# Designing a Minibinder for MJ0978

Target, the uncharacterized protein MJ0978 from Methanocaldococcus jannaschii: MGEIILNIRELNLKGEVYRVVNGYAKVKFEEFGVAENMIKYKFISPWIALNEKNYLEYKELDEDGKKELLEKILVGNILSMSKYLDYTVEEKLKAGLLEYEDFVVKYKGNKFIGFWGEFLVNFNIPNYLGIGRKVSKGFGSVIRVEE

Starting design, a three-helix minibinder of 79 residues: QSEPFNYLQAYVESQYEILKDLFEKHPEYADEILKALEEFKKVIIKIKMNVDDSDELDEELLKAQLKVVKLIQKIFKSQ

The predicted pose of the binder on its target:
């Protein structure tokens, strides 16, 4: 019984031990699937949205094109997650980035473009679930924003 | 700002606490809960061993996480 709790709390990556201090949520938002209404989320760790195929395209786009590309990637991230569960998304997903910004993220001596911000989508995402790339390193975590 | 890994740890611990509570309250789901925990732990062990194929680990992690979410939803709906 206690061993299970200790294993989670003492998760070790790259020889470092990380402990959960706060952010623990026993939330009622343990739903995954299409929602009737748009729901607001924010990233609480950098969203690694881009890969080598679209990185150069992103850099060449104007601000409107960048937003449109990122909204398409966001929808694609959600569709990929749904596919892992054999959950068929039968309604068209609508996603909109709100206030957001890009910035350089350094990880393992490499540089990536990360994204902060808020978005709307008609989809239920459990709190702290990561979307995008490098979720196994904690990137792309989201929480629902109540307004 | 916490390091990104702290948010993964928070998610993992949150899911574990929920499953532990459900295990104690719903013995009819005990086998499913233990199986889901075992699968989840296997992926977490791979992450701890720092296997550098992060795209593959990303997929494995998401699959394990979402199966846990689906199980939790199933249990709540059965109540």
């Amino acid at each position: 019984m206690g061993e299970i709790i200790l294993n989670i709390r003492e998760l070790n990556l790259k020889g470092e031990v990380y402990r959960v201090v706060n952010g623990y949520a026993k939330v009622k938002f343990e739903e995954f699937g299409v929602a009737e209404n748009m729901i607001k989320y924010k990233f609480i760790s950098p969203w690694i949205a881009l890969n080598e195929k679209n990185y150069l395209e992103y850099k060449e786009l104007d601000e409107d094109g960048k937003k449109e590309l990122l909204e398409k990637i966001l929808v694609g991230n959600i569709l990929s997650m749904s596919k892992y569960l054999d959950y068929t998304v039968e309604e068209k997903l609508k996603a909109g980035l709100l206030e957001y910004e890009d910035f350089v993220v350094k990880y393992k001596g490499n540089k990536f473009i990360g994204f902060w911000g808020e978005f709307l989508v008609n989809f239920n995402i459990p709190n702290y679930l990561g979307i995008g790339r490098k979720v196994s390193k904690g990137f792309g975590s989201v929480i629902r924003v109540e307004e | 700002q916490s390091e990104p890994f702290n948010y993964l740890q928070a998610y993992v611990e949150s899911q574990y606490e929920i499953l532990k509570d459900l295990f104690e309250k719903h013995p009819e789901y005990a086998d499913e809960i233990l199986k889901a925990l075992e699968e989840f732990k296997k992926v977490i062990i791979k992450i701890k061993m720092n296997v550098d194929d992060s795209d593959e680990l990303d997929e494995e992690l998401l699959k394990a996480q979402l199966k846990v979410v689906k199980l939790i939803q199933k249990i709540f709906k059965s109540q």

The site is built largely from target loops. Binder helix 1 lies against target Ile44, Ser45 and parts of the stretch from Tyr128 to Phe139, and binder Phe5 forms a backbone-to-backbone hydrogen bond with target Lys137. Binder helix 3 covers a hydrophobic patch that includes target Phe32, Met81, Tyr84, Leu85 and Leu129. From that same helix, Asp58 hydrogen-bonds to the target backbone at Lys134, Val135 and Ser136.

All structures and binding outcomes here are computed predictions, with no measured affinities behind them. Each variant is made from, and compared with, the best design so far, called the baseline.

## 1. F76A

The edit F76A gives a predicted gain in binding and enters the baseline. Neither phenylalanine nor alanine at this helix 3 position keeps a steady contact with the target, so local contacts do not explain the result. The effect may be indirect: the binder shifts, bringing its Tyr7 against target Tyr128, its Ser14 against target Val21 and its Ile18 against target Ala25.

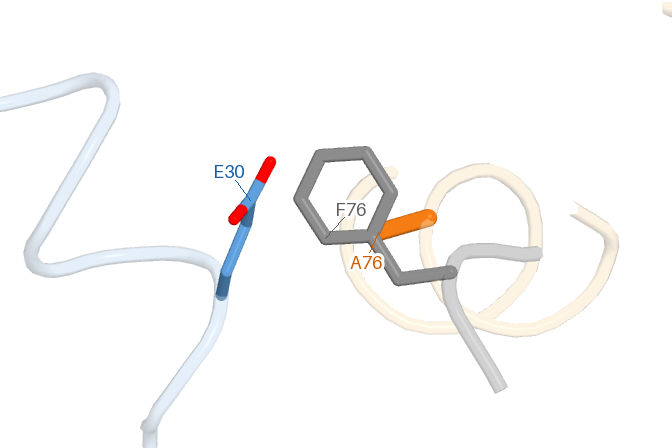
The F76A edit with target Glu30, showing the old side chain in gray, the new one in orange and the target in blue. Throughout, dashed lines are the polar contacts of just the one model drawn; the description keeps to bonds found in a majority of the models.

## 2. L34I, I47T, D58I and Q73R

Together, L34I, I47T, D58I and Q73R cause a large predicted loss, and the baseline stands. The variant cannot be placed reliably on the target, so only the old contacts offer clues. Binder Leu34 has no lasting contact, Ile47 rests on target Ser136, and Gln73 meets target Phe32. Isoleucine cannot reproduce the side-chain hydrogen bonds of binder Asp58, which makes D58I a plausible cause, although the edits are not separated.

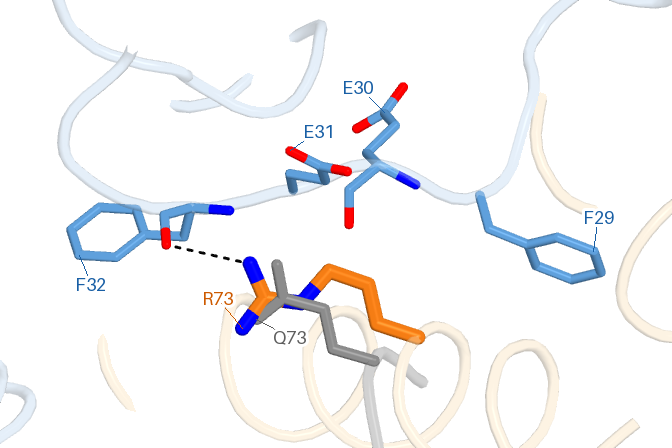
The Q73R edit with target Phe29, Glu30, Glu31 and Phe32.

## 3. Y7S and E38F

The pair Y7S and E38F is predicted to diminish binding sharply and is not kept. No dependable bound arrangement emerges. In the baseline, binder Tyr7 lies against target Ile44, Ser45, Tyr128 and Ser141, whereas binder Glu38 has no regular target partner. A small, polar serine probably leaves that surface uncovered, though the new phenylalanine in helix 2 may also contribute.

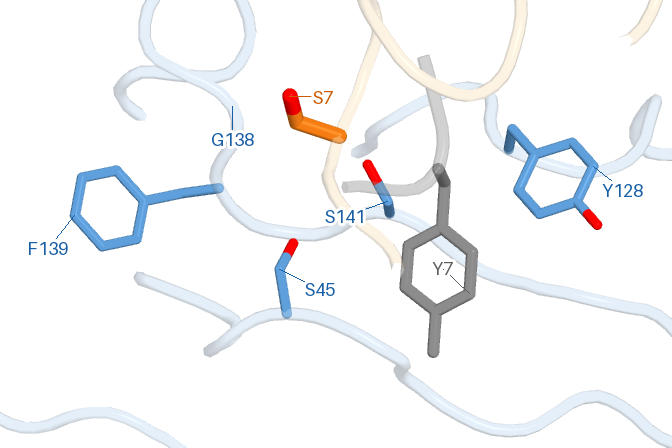
The Y7S edit with target Ser45, Tyr128, Phe139 and Ser141, the old binder laid onto the new pose.

## 4. L8Q, I18F, L57T and K63L

For L8Q, I18F, L57T and K63L, the predicted effect is negative, so none is retained. In helix 1, Leu8 packs against target Ser136, while Gln8 instead hydrogen-bonds to the backbone of target Gly130. Binder Phe18 keeps target Ala25 but trades Phe29 for Tyr18 and Val21.

In helix 3, position 57 still grazes target Ser136, and Leu63 loses most of the lysine's contact with target Tyr84. The binder also shifts, breaking the backbone bond between its Phe5 and target Lys137. Any of these changes could matter.

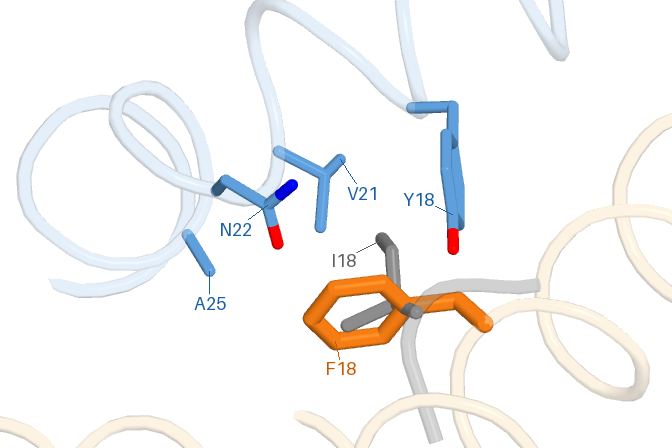
The I18F edit with target Tyr18, Val21, Asn22 and Ala25, the old binder superimposed on the new pose.

## 5. D58N

On its own, D58N produces a predicted loss, and the baseline keeps aspartate. Binder Asn58 still hydrogen-bonds to target Val135 and Ser136, but no longer to the backbone of Lys134. A carboxylate can accept bonds from a run of backbone NH groups, whereas an amide replaces one accepting oxygen with a donor. That may suit the loop less well in this baseline. The bond from binder Phe5 to target Lys137 also disappears.

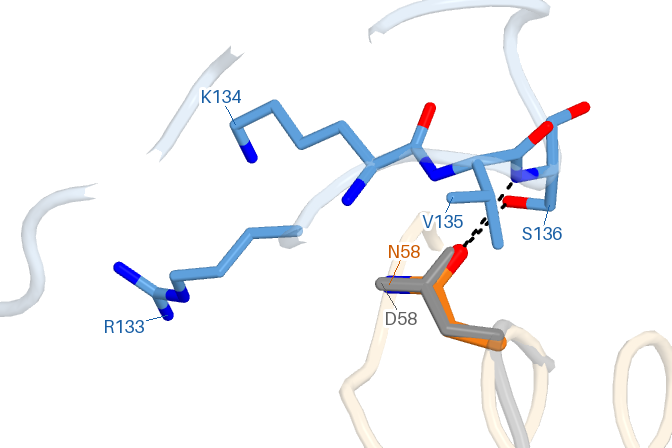
The D58N edit with target Arg133, Lys134, Val135 and Ser136.

## 6. Q65I

Q65I is predicted to diminish binding and is set aside. Both side chains reach from helix 3 to target Leu129, so a more hydrophobic partner for that leucine is not enough. The cost may lie in the accompanying shift, which separates binder Tyr7 from target Ser45 and binder Tyr11 from target Leu129.

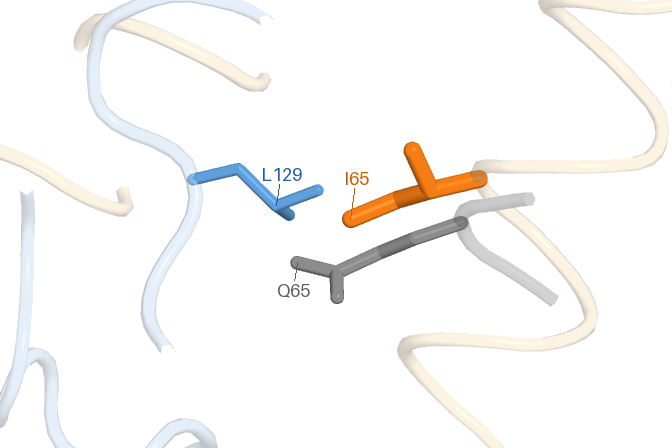
The Q65I edit with target Leu129.

## 7. Y16F, I47S, L57S and Q73K

Combining Y16F, I47S, L57S and Q73K brings a predicted loss, leaving the baseline as it is. Binder Phe16 keeps target Ile8 and adds Val20, while binder position 57 remains marginal. Binder Ser47 replaces packing on target Ser136 with hydrogen bonds to Ser136 and Lys137. Similarly, binder Lys73 bonds to the backbone of target Phe32, a residue the glutamine packs against.

New hydrogen bonds need not repay lost packing, because polar groups must give up water to form them. That is one possible reading of this mixed variant.

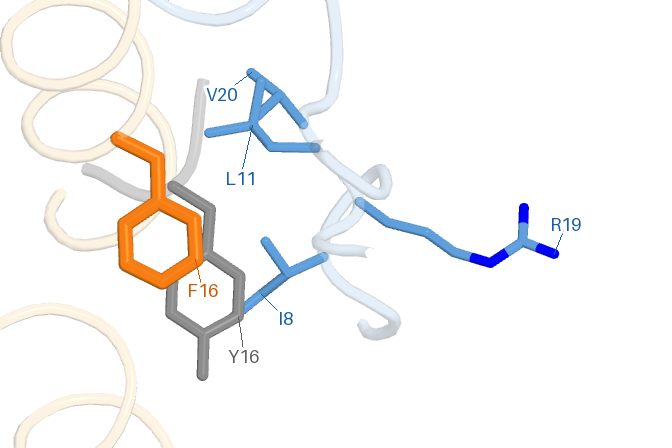
The Y16F edit with target Ile8, Leu11, Arg19 and Val20.

## 8. I18L and V69W

With I18L and V69W, the predicted effect is strongly negative, and both edits are dropped. Binder Leu18 retains target Ala25 but loses Phe29. In helix 3, Val69 fits against target Phe29 and Phe32, whereas Trp69 meets target Phe32 and Lys28 and bonds to the latter's backbone.

The bulky indole may push the binder out of position, although I18L could share the blame. Binder Tyr7 leaves target Tyr128, and the salt bridge from binder Asp55 to target Arg133 breaks.

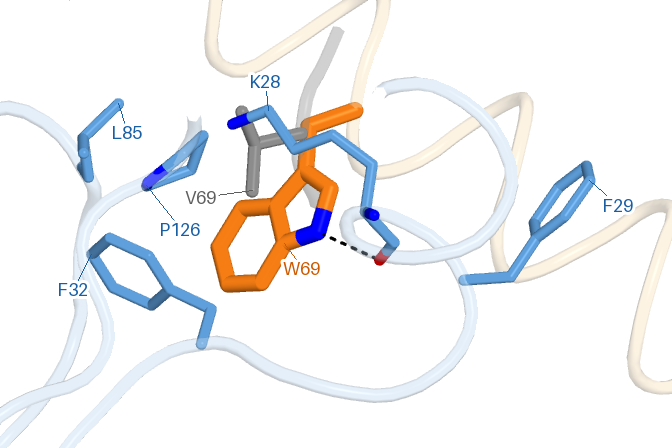
The V69W edit with target Lys28, Phe29, Phe32, Leu85 and Pro126.

## 9. A10K

A10K leaves predicted binding about the same and is not adopted. From helix 1, Ala10 only brushes target Leu13, Val17 and Val21, while the longer lysine reaches target Tyr18 and Tyr128. Meanwhile, binder Ile18 loses target Ala25 and Phe29, so the added and lost packing may cancel.

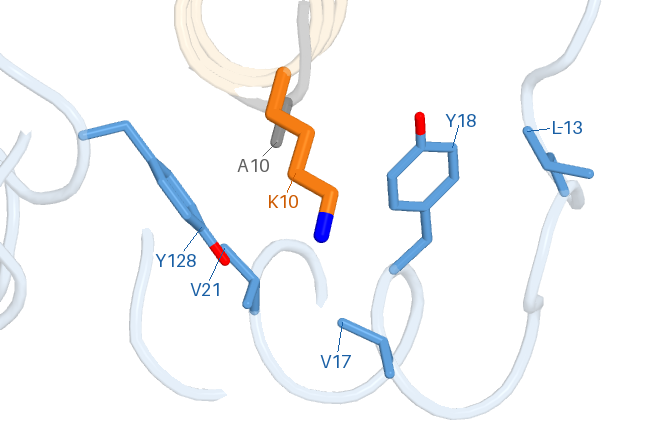
The A10K edit with target Leu13, Val17, Tyr18, Val21 and Tyr128.

## 10. N6F

The predicted effect of N6F is roughly neutral, and the baseline is unchanged. Binder Asn6 has only a glancing contact with target Leu13, whereas Phe6 settles on target Val17 and Val21. An aromatic ring suits those valines, but binder Tyr7, Ser14 and Ile18 each lose a contact as the pose moves, perhaps offsetting it.

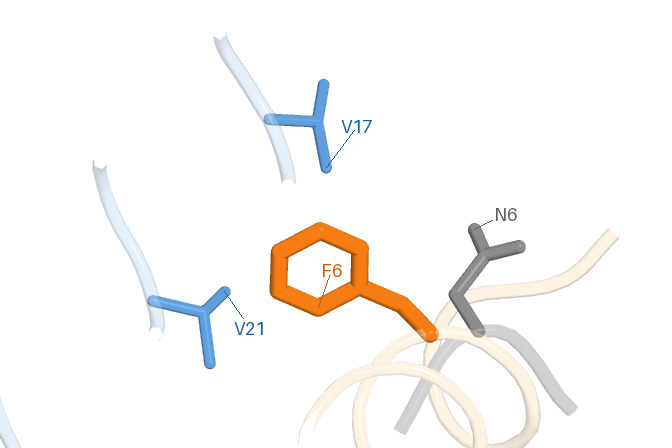
The N6F edit with target Val17 and Val21.

## 11. Y7I

Y7I is predicted to boost binding, and this variant becomes the baseline. Binder Ile7 keeps target Ile44 while giving up the tyrosine's contacts with target Ser45, Tyr128 and Ser141. In the adjusted pose, binder Leu8 meets target Gly138, binder Leu62 meets target Leu129, and binder Asn50 hydrogen-bonds to target Lys137.

A compact hydrophobic residue may let the rest of the interface seat better. Read alongside the variant containing Y7S, this suggests that position 7 benefits from nonpolar bulk but needs no ring.

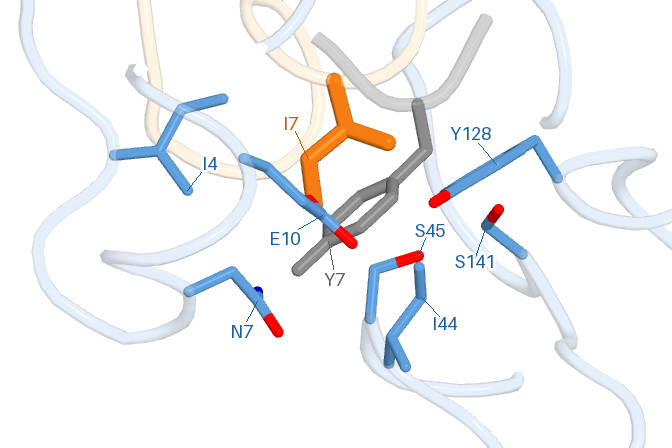
The Y7I edit with target residues including Ile44, Ser45, Tyr128 and Ser141.

## 12. N6M and V69M

Introducing N6M and V69M makes little predicted difference, and neither is carried forward. Binder Met6 turns a faint touch on target Leu13 into packing against Leu13 and Lys14. Binder Met69 keeps target Pro126 but exchanges Phe32 for Val21. Possibly balancing the new contacts, binder Ile7 leaves target Ile44 and binder Ile72 leaves target Phe29. Flexible methionine appears easier to accommodate at position 69 than tryptophan, though neither is tested alone.

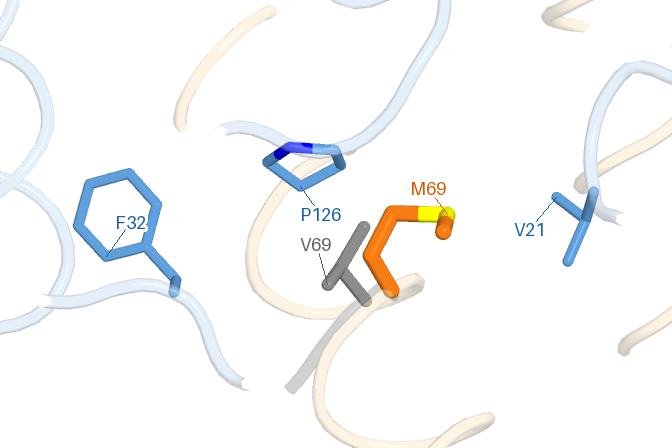
The V69M edit with target Val21, Phe32 and Pro126.

## 13. F40Y, D53E, D58N and L66M

The set F40Y, D53E, D58N and L66M yields a predicted gain, and all four join the baseline. Position 40 in helix 2 has no persistent target contact before or after. In a binder loop, Glu53 replaces the aspartate's salt bridge to target Lys134 with packing along target Lys134 and Lys137. Binder Met66 keeps target Phe32 and Leu85 and trades Met81 and Tyr84 for Pro126 and Leu129, its flexible chain perhaps adapting well to the hydrophobic patch.

Binder Asn58 retains hydrogen bonds to target Ser136 but loses those to Lys134 and Val135. Since D58N alone gives a predicted loss in an earlier baseline, its cost may be outweighed here, or absent in the new setting. No single edit can take the credit.

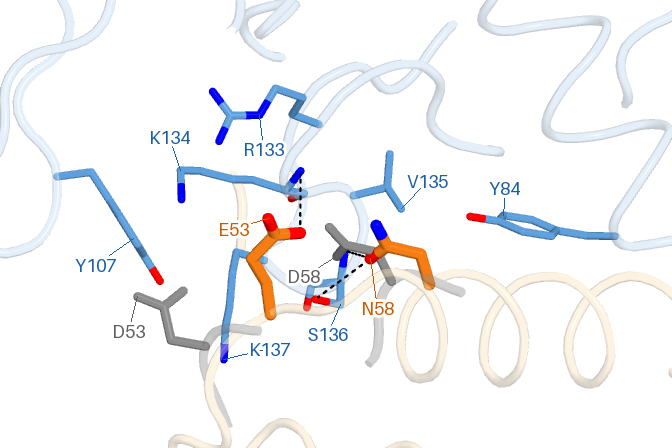
The D58N and D53E edits with target residues including Lys134, Val135, Ser136 and Lys137.

## 14. Q9M and I45M

For Q9M and I45M, the predicted effect is slightly positive, enough to update the baseline. Neither position, in helix 1 and helix 2 respectively, holds a steady target contact with its old or new side chain, so direct contacts offer no explanation. A shift returns binder Leu8 to target Ser136 and removes a backbone hydrogen bond from binder Ile47 to target Lys137.

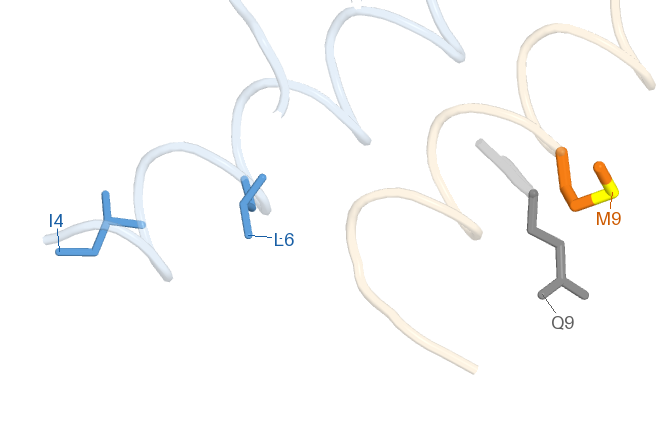
The Q9M edit with target Ile4 and Leu6.

## 15. E59V

After E59V, predicted binding is essentially unchanged, so the baseline keeps glutamate. Both side chains lean from helix 3 onto target Tyr84, suggesting that this contact does not depend on charge. Elsewhere, binder Glu3 gains a salt bridge to target Lys14, while binder Leu62 loses target Tyr84.

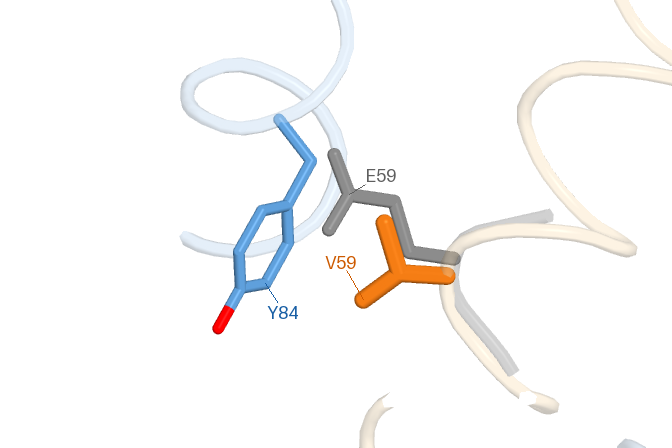
The E59V edit with target Tyr84.

## The resulting design

The best design overall is variant 14: QSEPFNILMAYVESQYEILKDLFEKHPEYADEILKALEEYKKVIMKIKMNVDESDELNEELLKAQMKVVKLIQKIAKSQ

It carries Y7I, Q9M, F40Y, I45M, D53E, D58N, L66M and F76A. The predicted gain over the start is large, and the interface is modelled with confidence.

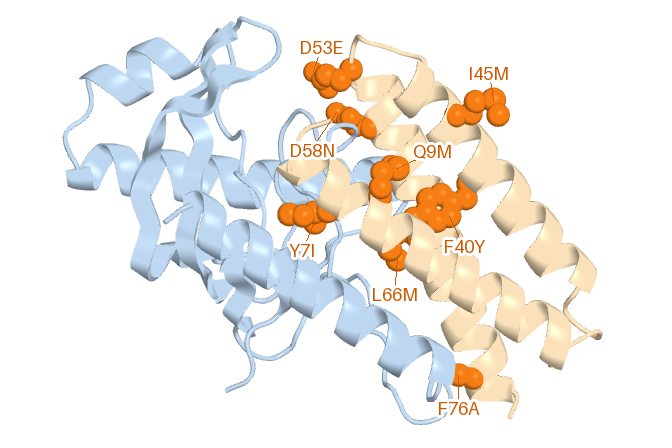
The whole final complex, with the target in pale blue, the binder in pale orange and side chains that differ from the start as orange spheres.

## What this target wants from a binder

On helix 1, the predictions favor hydrophobic side chains: a compact Ile7 against target Leu13 and Ile44, Leu8 against target Ser136 and Gly138, and Tyr11 against target Tyr128. Binder Pro4 covers target Gly138 and Phe139, beside the backbone bond from binder Phe5 to target Lys137.

Around target Ser136, they favor a hydrogen-bonding residue at binder position 58, surrounded by the binder's nonpolar Ile47, Leu57 and Leu61. Aspartate does better in the direct comparison, although asparagine serves in the best design. Along helix 3, Leu62, Met66 and Val69 supply nonpolar cover for the target patch of Phe32, Met81, Tyr84, Leu85, Pro126 and Leu129, while binder position 65 prefers glutamine to isoleucine.

The predictions argue against serine at binder position 7, small polar residues at 47, isoleucine at 58 and tryptophan at 69, though each warning comes from combined edits. Larger side chains at binder positions 6 and 10 add contacts without a clear predicted gain, so any new contact should be weighed against what the rest of the interface gives up.